# Designing a minibinder against a Sporomusaceae phage tail assembly protein

The target is a phage tail assembly protein from Sporomusaceae, or possibly one domain of it.

Target sequence: MKNQEGTASENQDTTTGNITIPFRKPFVFEGNKYTEIKLDLDKLTGKDVIDAEAEARAMGVRAIMLESAKAYQAIIAAKAAGVSVDLIQALPAKEFSSVTGEVQSFLLE

Starting binder sequence: NSPSSDEEEERLKELIKQIKEELREAERQIKSVEKELKASGGKSKRLKRILKRLKSMYKQLEIMLKRAESQ

In silico complex, binder last:
Amino acid sequence: MKNQEGTASENQDTTTGNITIPFRKPFVFEGNKYTEIKLDLDKLTGKDVIDAEAEARAMGVRAIMLESAKAYQAIIAAKAAGVSVDLIQALPAKEFSSVTGEVQSFLLE
Amino acid sequence: NSPSSDEEEERLKELIKQIKEELREAERQIKSVEKELKASGGKSKRLKRILKRLKSMYKQLEIMLKRAESQ
């Protein structure tokens, strides 16, 4: 996990659970305009993680290693950002990859 | 409710396919993290922990694959 606010790259050992991912262009979803997404990963509880697993399985996710599955990571991101998983899945591919990548790093460290 | 031998064989093939797919993905992620760790001068404890976890997952998947293929 990273503390990225003005921190030099060599300080990558700092754990951070609060990540802001700026979008390259404004993103409109269900009438709302987003220029970034903020993942408050530190607010997540074990219940959120367990609920996300159940939600992933209900959606048909069959991955053996869930913490590396993008669909699971999208559910975790949705919980961390307080948005629907549909919003996360509708993001442009680059932004989606950035979001799920930060979640993966958080889950694995 | 009693699966036939054909259904069990097909389930095993699906499992093997899933394991192989996840092995390829884990390998890509390991290479990506190794590249990032090298770029950081090899000092990031966070990246080392992530890499250790990815390698553990890879090993776990390899074991599962060998067991599945020996069925």

All structures and binding changes described here are computed predictions, not laboratory measurements.

## 1. Gln29→Asp

Each mutant is built on and compared with the template, the best design so far, initially the starting binder. Gln29, in the binder's first helix, hydrogen-bonds to target Gln104. Does Gln29→Asp improve predicted recognition of the target?

Result: Yes, predicted recognition improves, and this mutant becomes the template.

The shorter, negatively charged Asp29 gives up the hydrogen bond and only grazes target Ser68 and Gln104. That bond is evidently dispensable, though the contacts do not explain the gain.

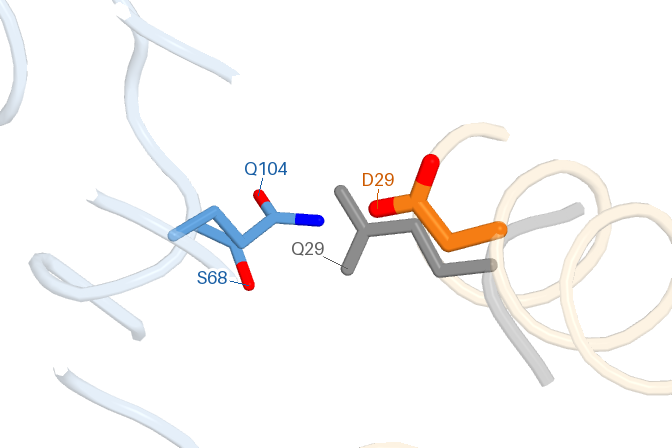
Gln29→Asp beside target Ser68 and Gln104, with the old side chain in gray, the new one in orange and target residues in blue. Only one of the repeated predictions is pictured each time, with dashes for its possible hydrogen bonds; the discussion ignores those that don't recur across predictions.

## 2. Ser56→Asp

Ser56, in the binder's second helix, has no stable contact with the target. Is Ser56→Asp predicted to be affinity-enhancing, affinity-reducing or affinity-neutral?

Result: Affinity-enhancing in the prediction. Asp56 joins Asp29 in the template.

Asp56 makes no stable contact either, so any benefit is presumably indirect. One possibility is that its negative charge tempers a helix crowded with lysines and arginines.

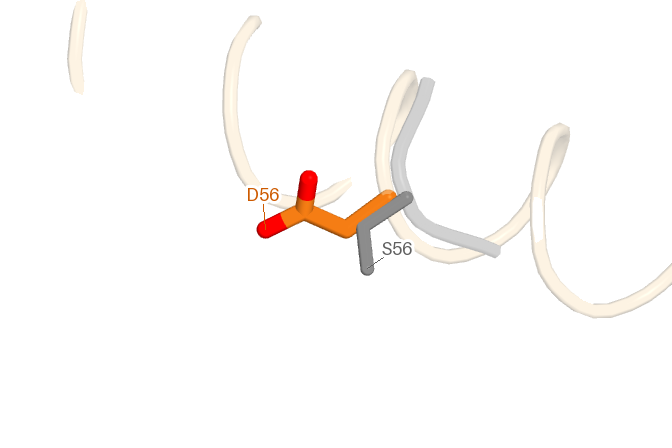
Ser56→Asp, with no target residue near enough to draw.

## 3. Arg49→Tyr

Binder Arg49, in the second helix, brushes target Leu108 and Glu109. Does Arg49→Tyr raise, lower or preserve predicted binding?

Result: It lowers predicted binding sharply. The template keeps Arg49.

Tyr49 packs against Glu109, but closer contact need not be better contact. A neutral ring probably suits this acidic neighbor less well than a flexible, positively charged side chain.

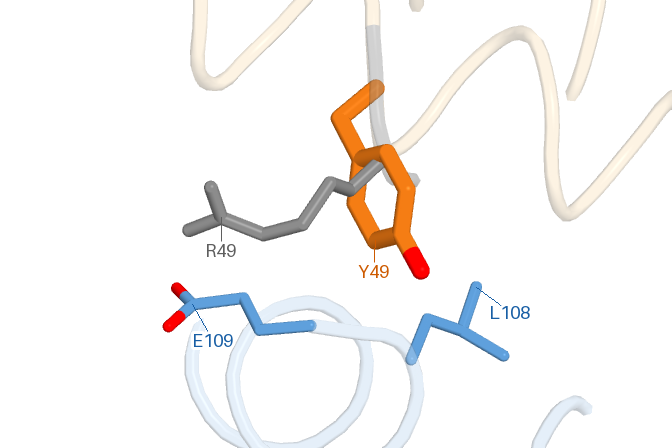
Arg49→Tyr beside target Leu108 and Glu109.

## 4. Glu22→Asp

Glu22, in the binder's first helix, rests against Ala63 and Ile64 in a target loop and hydrogen-bonds to the backbone of Ile64 and Met65. Does Glu22→Asp improve modelled recognition?

Result: No, modelled recognition becomes much worse, and Glu22 stays.

Asp22 retains the backbone hydrogen bonds and the contact with Ala63, but no longer packs on Ile64. Being one carbon shorter, it may reach the loop's backbone only at the cost of a poorer fit between the proteins.

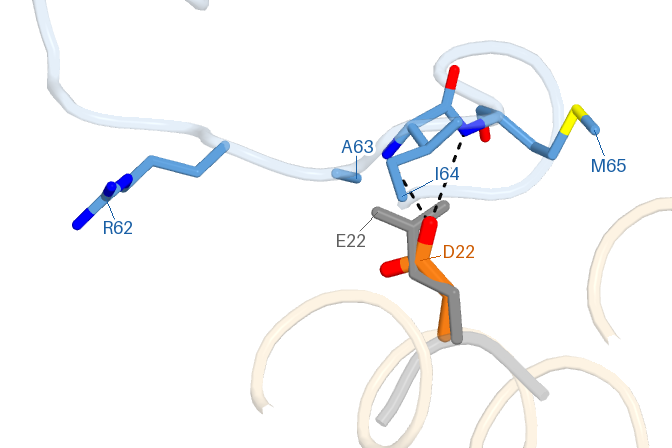
Glu22→Asp beside target Arg62, Ala63, Ile64 and Met65.

## 5. Lys45→Gly

Lys45, at the start of the binder's second helix, forms a backbone hydrogen bond with target Asp13. Is Lys45→Gly expected to enhance affinity, reduce it or be neutral?

Result: Affinity-neutral, as predicted. The template is unchanged.

Gly45 makes the same bond, which likely needs no side chain. Neighboring binder Arg46 loses a salt bridge to target Glu109, without evident cost.

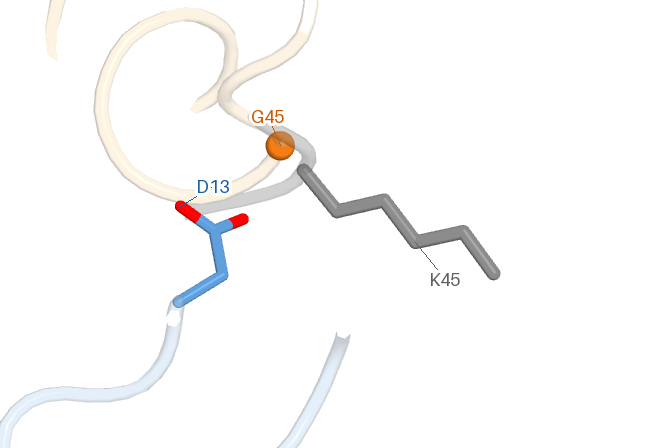
Lys45→Gly beside target Asp13.

## 6. Lys45→Asn

Asparagine puts a short, neutral amide at the same binder position, where lysine's backbone bonds to target Asp13. Does Lys45→Asn raise, lower or preserve computed binding?

Result: It preserves computed binding, and the template retains Lys45.

The backbone bond survives, suggesting that lysine's positive charge contributes little despite the nearby aspartate.

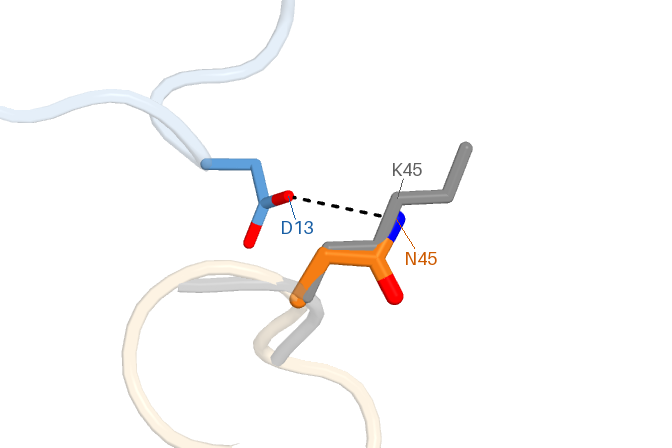
Lys45→Asn beside target Asp13.

## 7. Lys45→Leu

Leucine places a branched hydrocarbon on the binder backbone that meets target Asp13. Does Lys45→Leu confer better predicted recognition?

Result: No; predicted recognition is essentially unaffected, and the mutation is not kept.

Leu45 also holds the backbone bond. Charged, polar and hydrophobic residues perform alike here, probably because the target makes little use of this side chain.

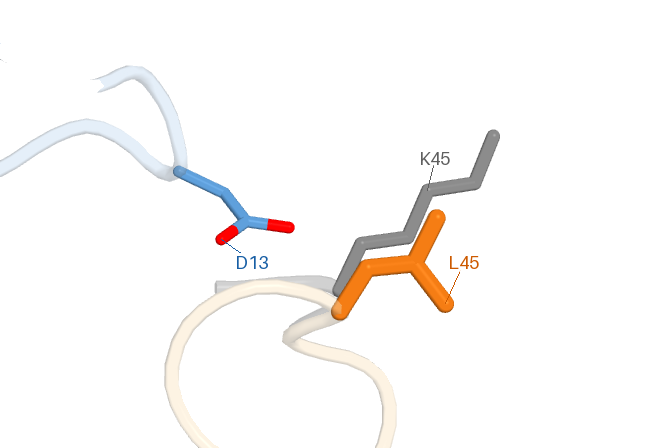
Lys45→Leu beside target Asp13.

## 8. Lys59→Ala

Lys59, in the binder's second helix, makes no lasting contact with the target. Is Lys59→Ala affinity-enhancing, affinity-reducing or affinity-neutral in the prediction?

Result: It is predicted to be affinity-neutral. Lys59 remains.

Ala59 also stays clear of the target. Removing a positive charge from this helix does not by itself reproduce the gain from Asp56, which argues for caution about a simple charge explanation.

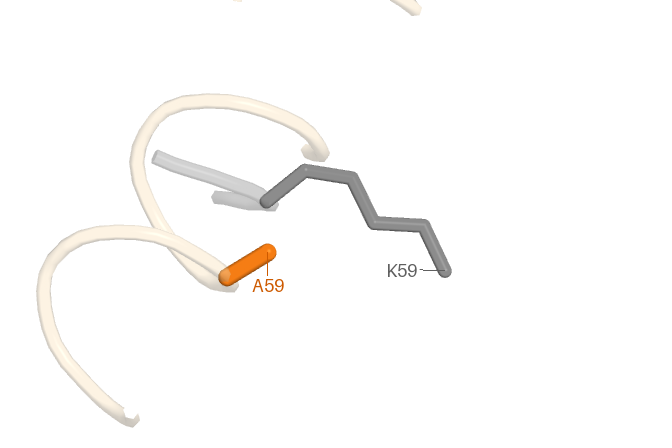
Lys59→Ala, with no target residue within drawing range.

## 9. Glu22→Gln

Binder Glu22 packs against target Ala63 and Ile64 and bonds to the backbone of Ile64 and Met65. Glutamine has the same length but ends in a neutral amide. Does Glu22→Gln raise, lower or preserve expected binding?

Result: It greatly lowers expected binding. Glu22 is retained.

The mutant has no reliably predicted binding arrangement, so its contacts cannot be interpreted. A carboxylate offers two charged oxygens to backbone NH groups, whereas an amide offers one neutral oxygen. Together with Asp22, this suggests that both charge and length matter.

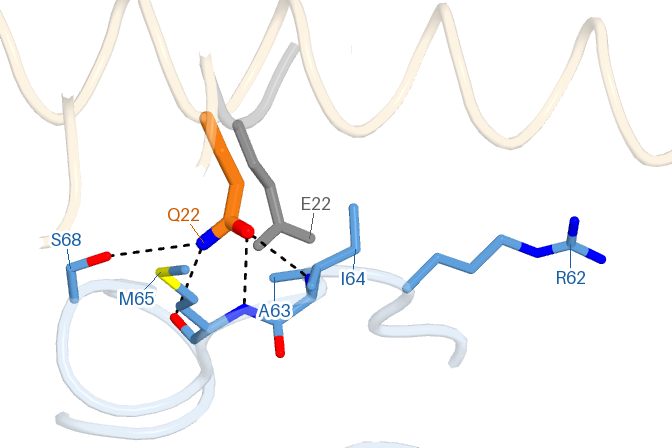
Glu22→Gln beside target Arg62, Ala63, Ile64, Met65 and Ser68.

## 10. Lys43→Gln

Lys43, in the loop joining the binder's helices, makes glancing contact with target Asp13. Does Lys43→Gln improve computed recognition?

Result: No; computed recognition stays about the same, and so does the template.

Gln43 touches Asp13 just as lightly. The contact seems too marginal for the charge to matter.

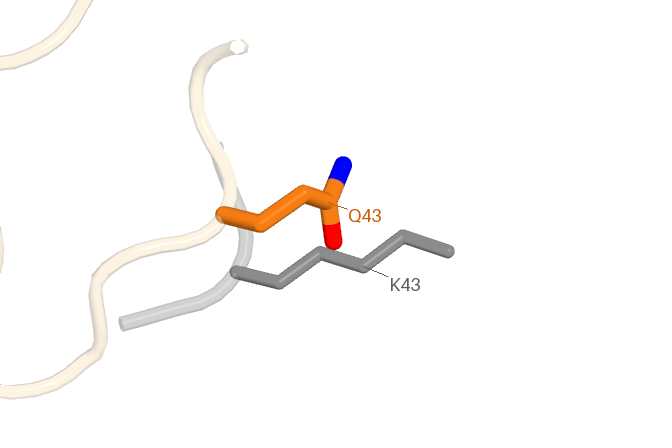
Lys43→Gln, with no target residue close enough to show.

## 11. Ala26→Ile

Ala26 lies one turn beyond Glu22 in the binder's first helix and has no persistent target contact. Is Ala26→Ile predicted to enhance affinity, reduce it or be neutral?

Result: Predicted affinity is enhanced. Ile26 enters the template alongside Asp29 and Asp56.

Ile26 reaches target Met65, which binder Met57, Gln60 and Leu61 also contact. The larger hydrophobic side chain likely covers more of the methionine, outweighing the loss of packing between binder Gln18 and target Ile64.

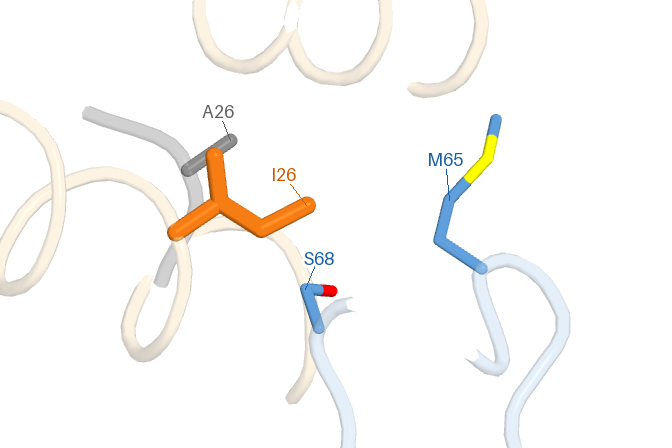
Ala26→Ile beside target Met65 and Ser68.

## 12. Glu22→Asp with Ile26 present

In the new template, binder Glu22 still packs on target Ala63 and Ile64 and bonds to the backbone of Ile64 and Met65. Does Glu22→Asp now raise, lower or preserve modelled binding?

Result: It lowers modelled binding steeply, and Glu22 stays.

This time Asp22 keeps all those contacts, and binder Gln18 regains its packing on Ile64. Lost Ile64 packing therefore cannot be the whole explanation for aspartate's showing. The geometry imposed by the shorter side chain is a likelier cause.

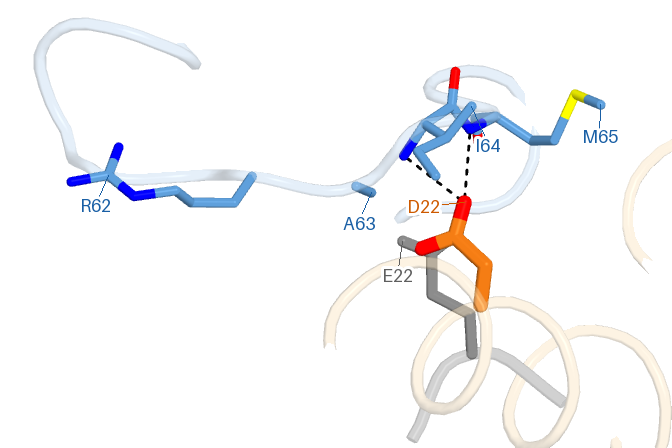
Glu22→Asp in the Ile26 template, beside target Arg62, Ala63, Ile64 and Met65.

## 13. Gln18→Met

Gln18, in the binder's first helix, now packs against target Arg62. Does Gln18→Met confer improved predicted recognition?

Result: No, predicted recognition worsens. The template keeps Gln18.

Met18 contacts both Arg62 and Ile64, so a shortage of packing is not the cause. A polar amide may simply be a better neighbor for the charged arginine.

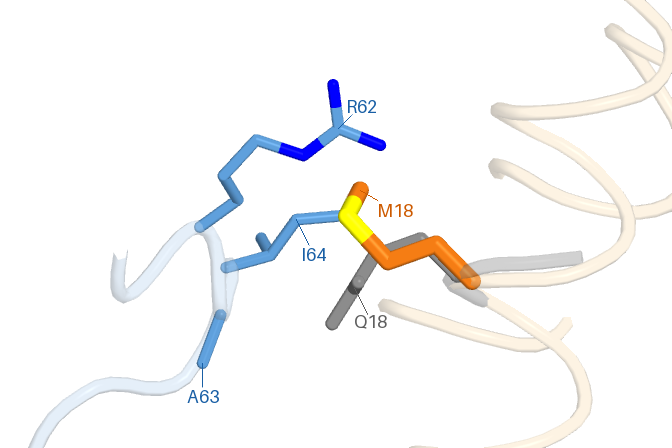
Gln18→Met beside target Arg62, Ala63 and Ile64.

## 14. Leu54→Tyr

Leu54, in the binder's second helix, packs against Leu108 on a target helix. Is Leu54→Tyr computed to be affinity-enhancing, affinity-reducing or affinity-neutral?

Result: Strongly affinity-reducing in the computation. Leu54 remains.

Tyr54 still contacts Leu108, adds packing against target Ser68 and Gln104, and hydrogen-bonds to Gln104. Despite these additions, the bulky ring may crowd a space that leucine fills comfortably.

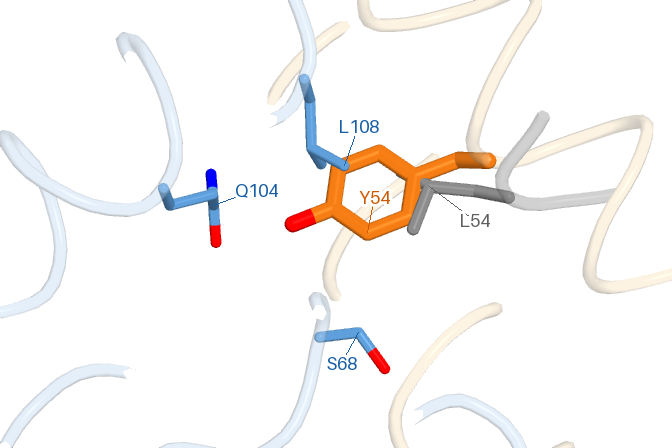
Leu54→Tyr beside target Ser68, Gln104 and Leu108.

## 15. Glu25→Gln

Glu25, in the binder's first helix, has no consistent contact with the target. Does Glu25→Gln raise, lower or preserve predicted binding?

Result: It preserves predicted binding, and the template is left as it is.

Gln25 only skims target Ser68 and Lys70. The exchange that is so costly at position 22 is tolerated here, presumably because this carboxylate has no steady partner.

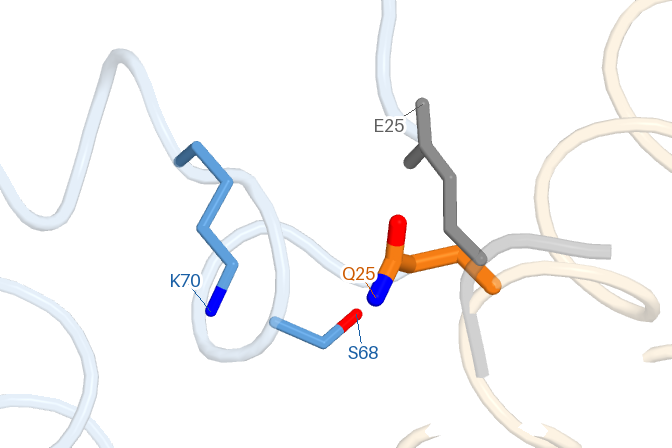
Glu25→Gln beside target Ser68 and Lys70.

## 16. Lys45→Gly with Ile26 present

Binder Lys45 still makes its backbone hydrogen bond with target Asp13. Does Lys45→Gly improve expected recognition in this template?

Result: No; expected recognition is effectively unchanged. Lys45 stays.

Gly45 now has no stable target contact, and binder Ser44 also loses its hydrogen bond to Asp13. Since the outcome holds regardless, these bonds appear to be peripheral.

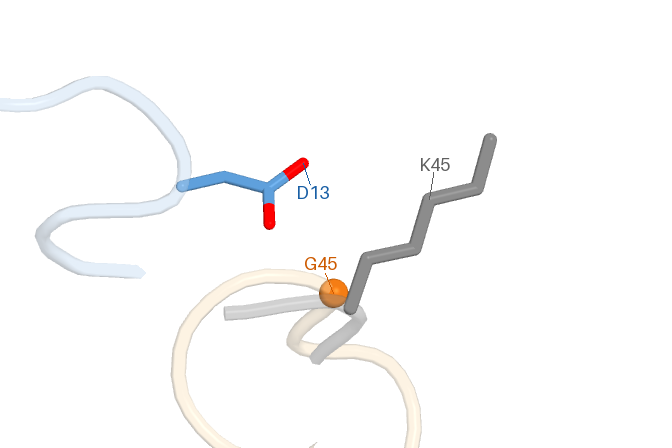
Lys45→Gly in the Ile26 template, beside target Asp13.

## 17. Met57→Leu

Met57, in the binder's second helix, packs against target Met65. Is Met57→Leu predicted to enhance affinity, reduce it or be neutral?

Result: Predicted affinity is greatly reduced. Met57 is kept.

Leu57 touches target Met65 and Glu67, while binder Ile26 loses its contact with Met65. Both side chains are hydrophobic, so shape is the probable issue: branched leucine may disturb packing that slender, flexible methionine accommodates.

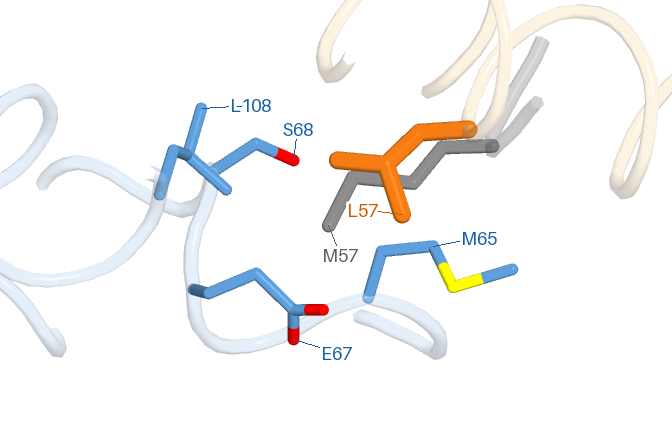
Met57→Leu beside target Met65, Glu67, Ser68 and Leu108.

## The final design and what the target wants

The best design is the mutant from trial 11, carrying Ala26→Ile, Gln29→Asp and Ser56→Asp. It is predicted to bind far better than the starting binder, with a confidently modelled interface.

Final binder sequence: NSPSSDEEEERLKELIKQIKEELREIERDIKSVEKELKASGGKSKRLKRILKRLKDMYKQLEIMLKRAESQ

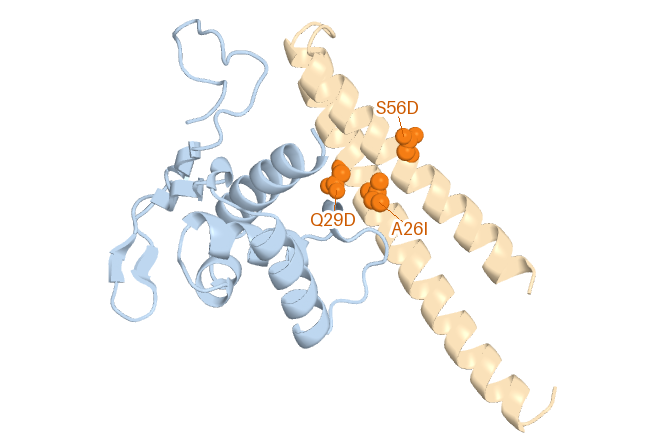
The final complex, with the target in pale blue, the binder in pale orange and the side chains that differ from the start as orange spheres.

At the target's Ala63–Met65 loop, the predictions favor glutamate at binder position 22, with both the reach and the charge to engage the backbone. Around it they favor hydrophobic packing: Ile26 and flexible Met57 against target Met65, supported by the untested Gln60, Leu61 and Met64.

At target Leu108, they favor leucine over tyrosine at binder position 54, with Ile50 packing alongside. Charged and polar residues border these patches. Binder Arg53, Arg46 and Glu14 form salt bridges with target Glu67, Glu109 and Arg62, respectively, although none is mutated here. Arg49 near target Glu109 and Gln18 near target Arg62 both outperform less polar replacements.

Aspartate is favored at binder positions 29 and 56 for reasons the contacts leave open, while positions 25, 43, 45 and 59 tolerate the substitutions tried. The predictions argue against shortening or neutralizing Glu22, placing tyrosine at 49 or 54, or swapping Met57 for branched leucine, and against assuming that extra contacts make a better design.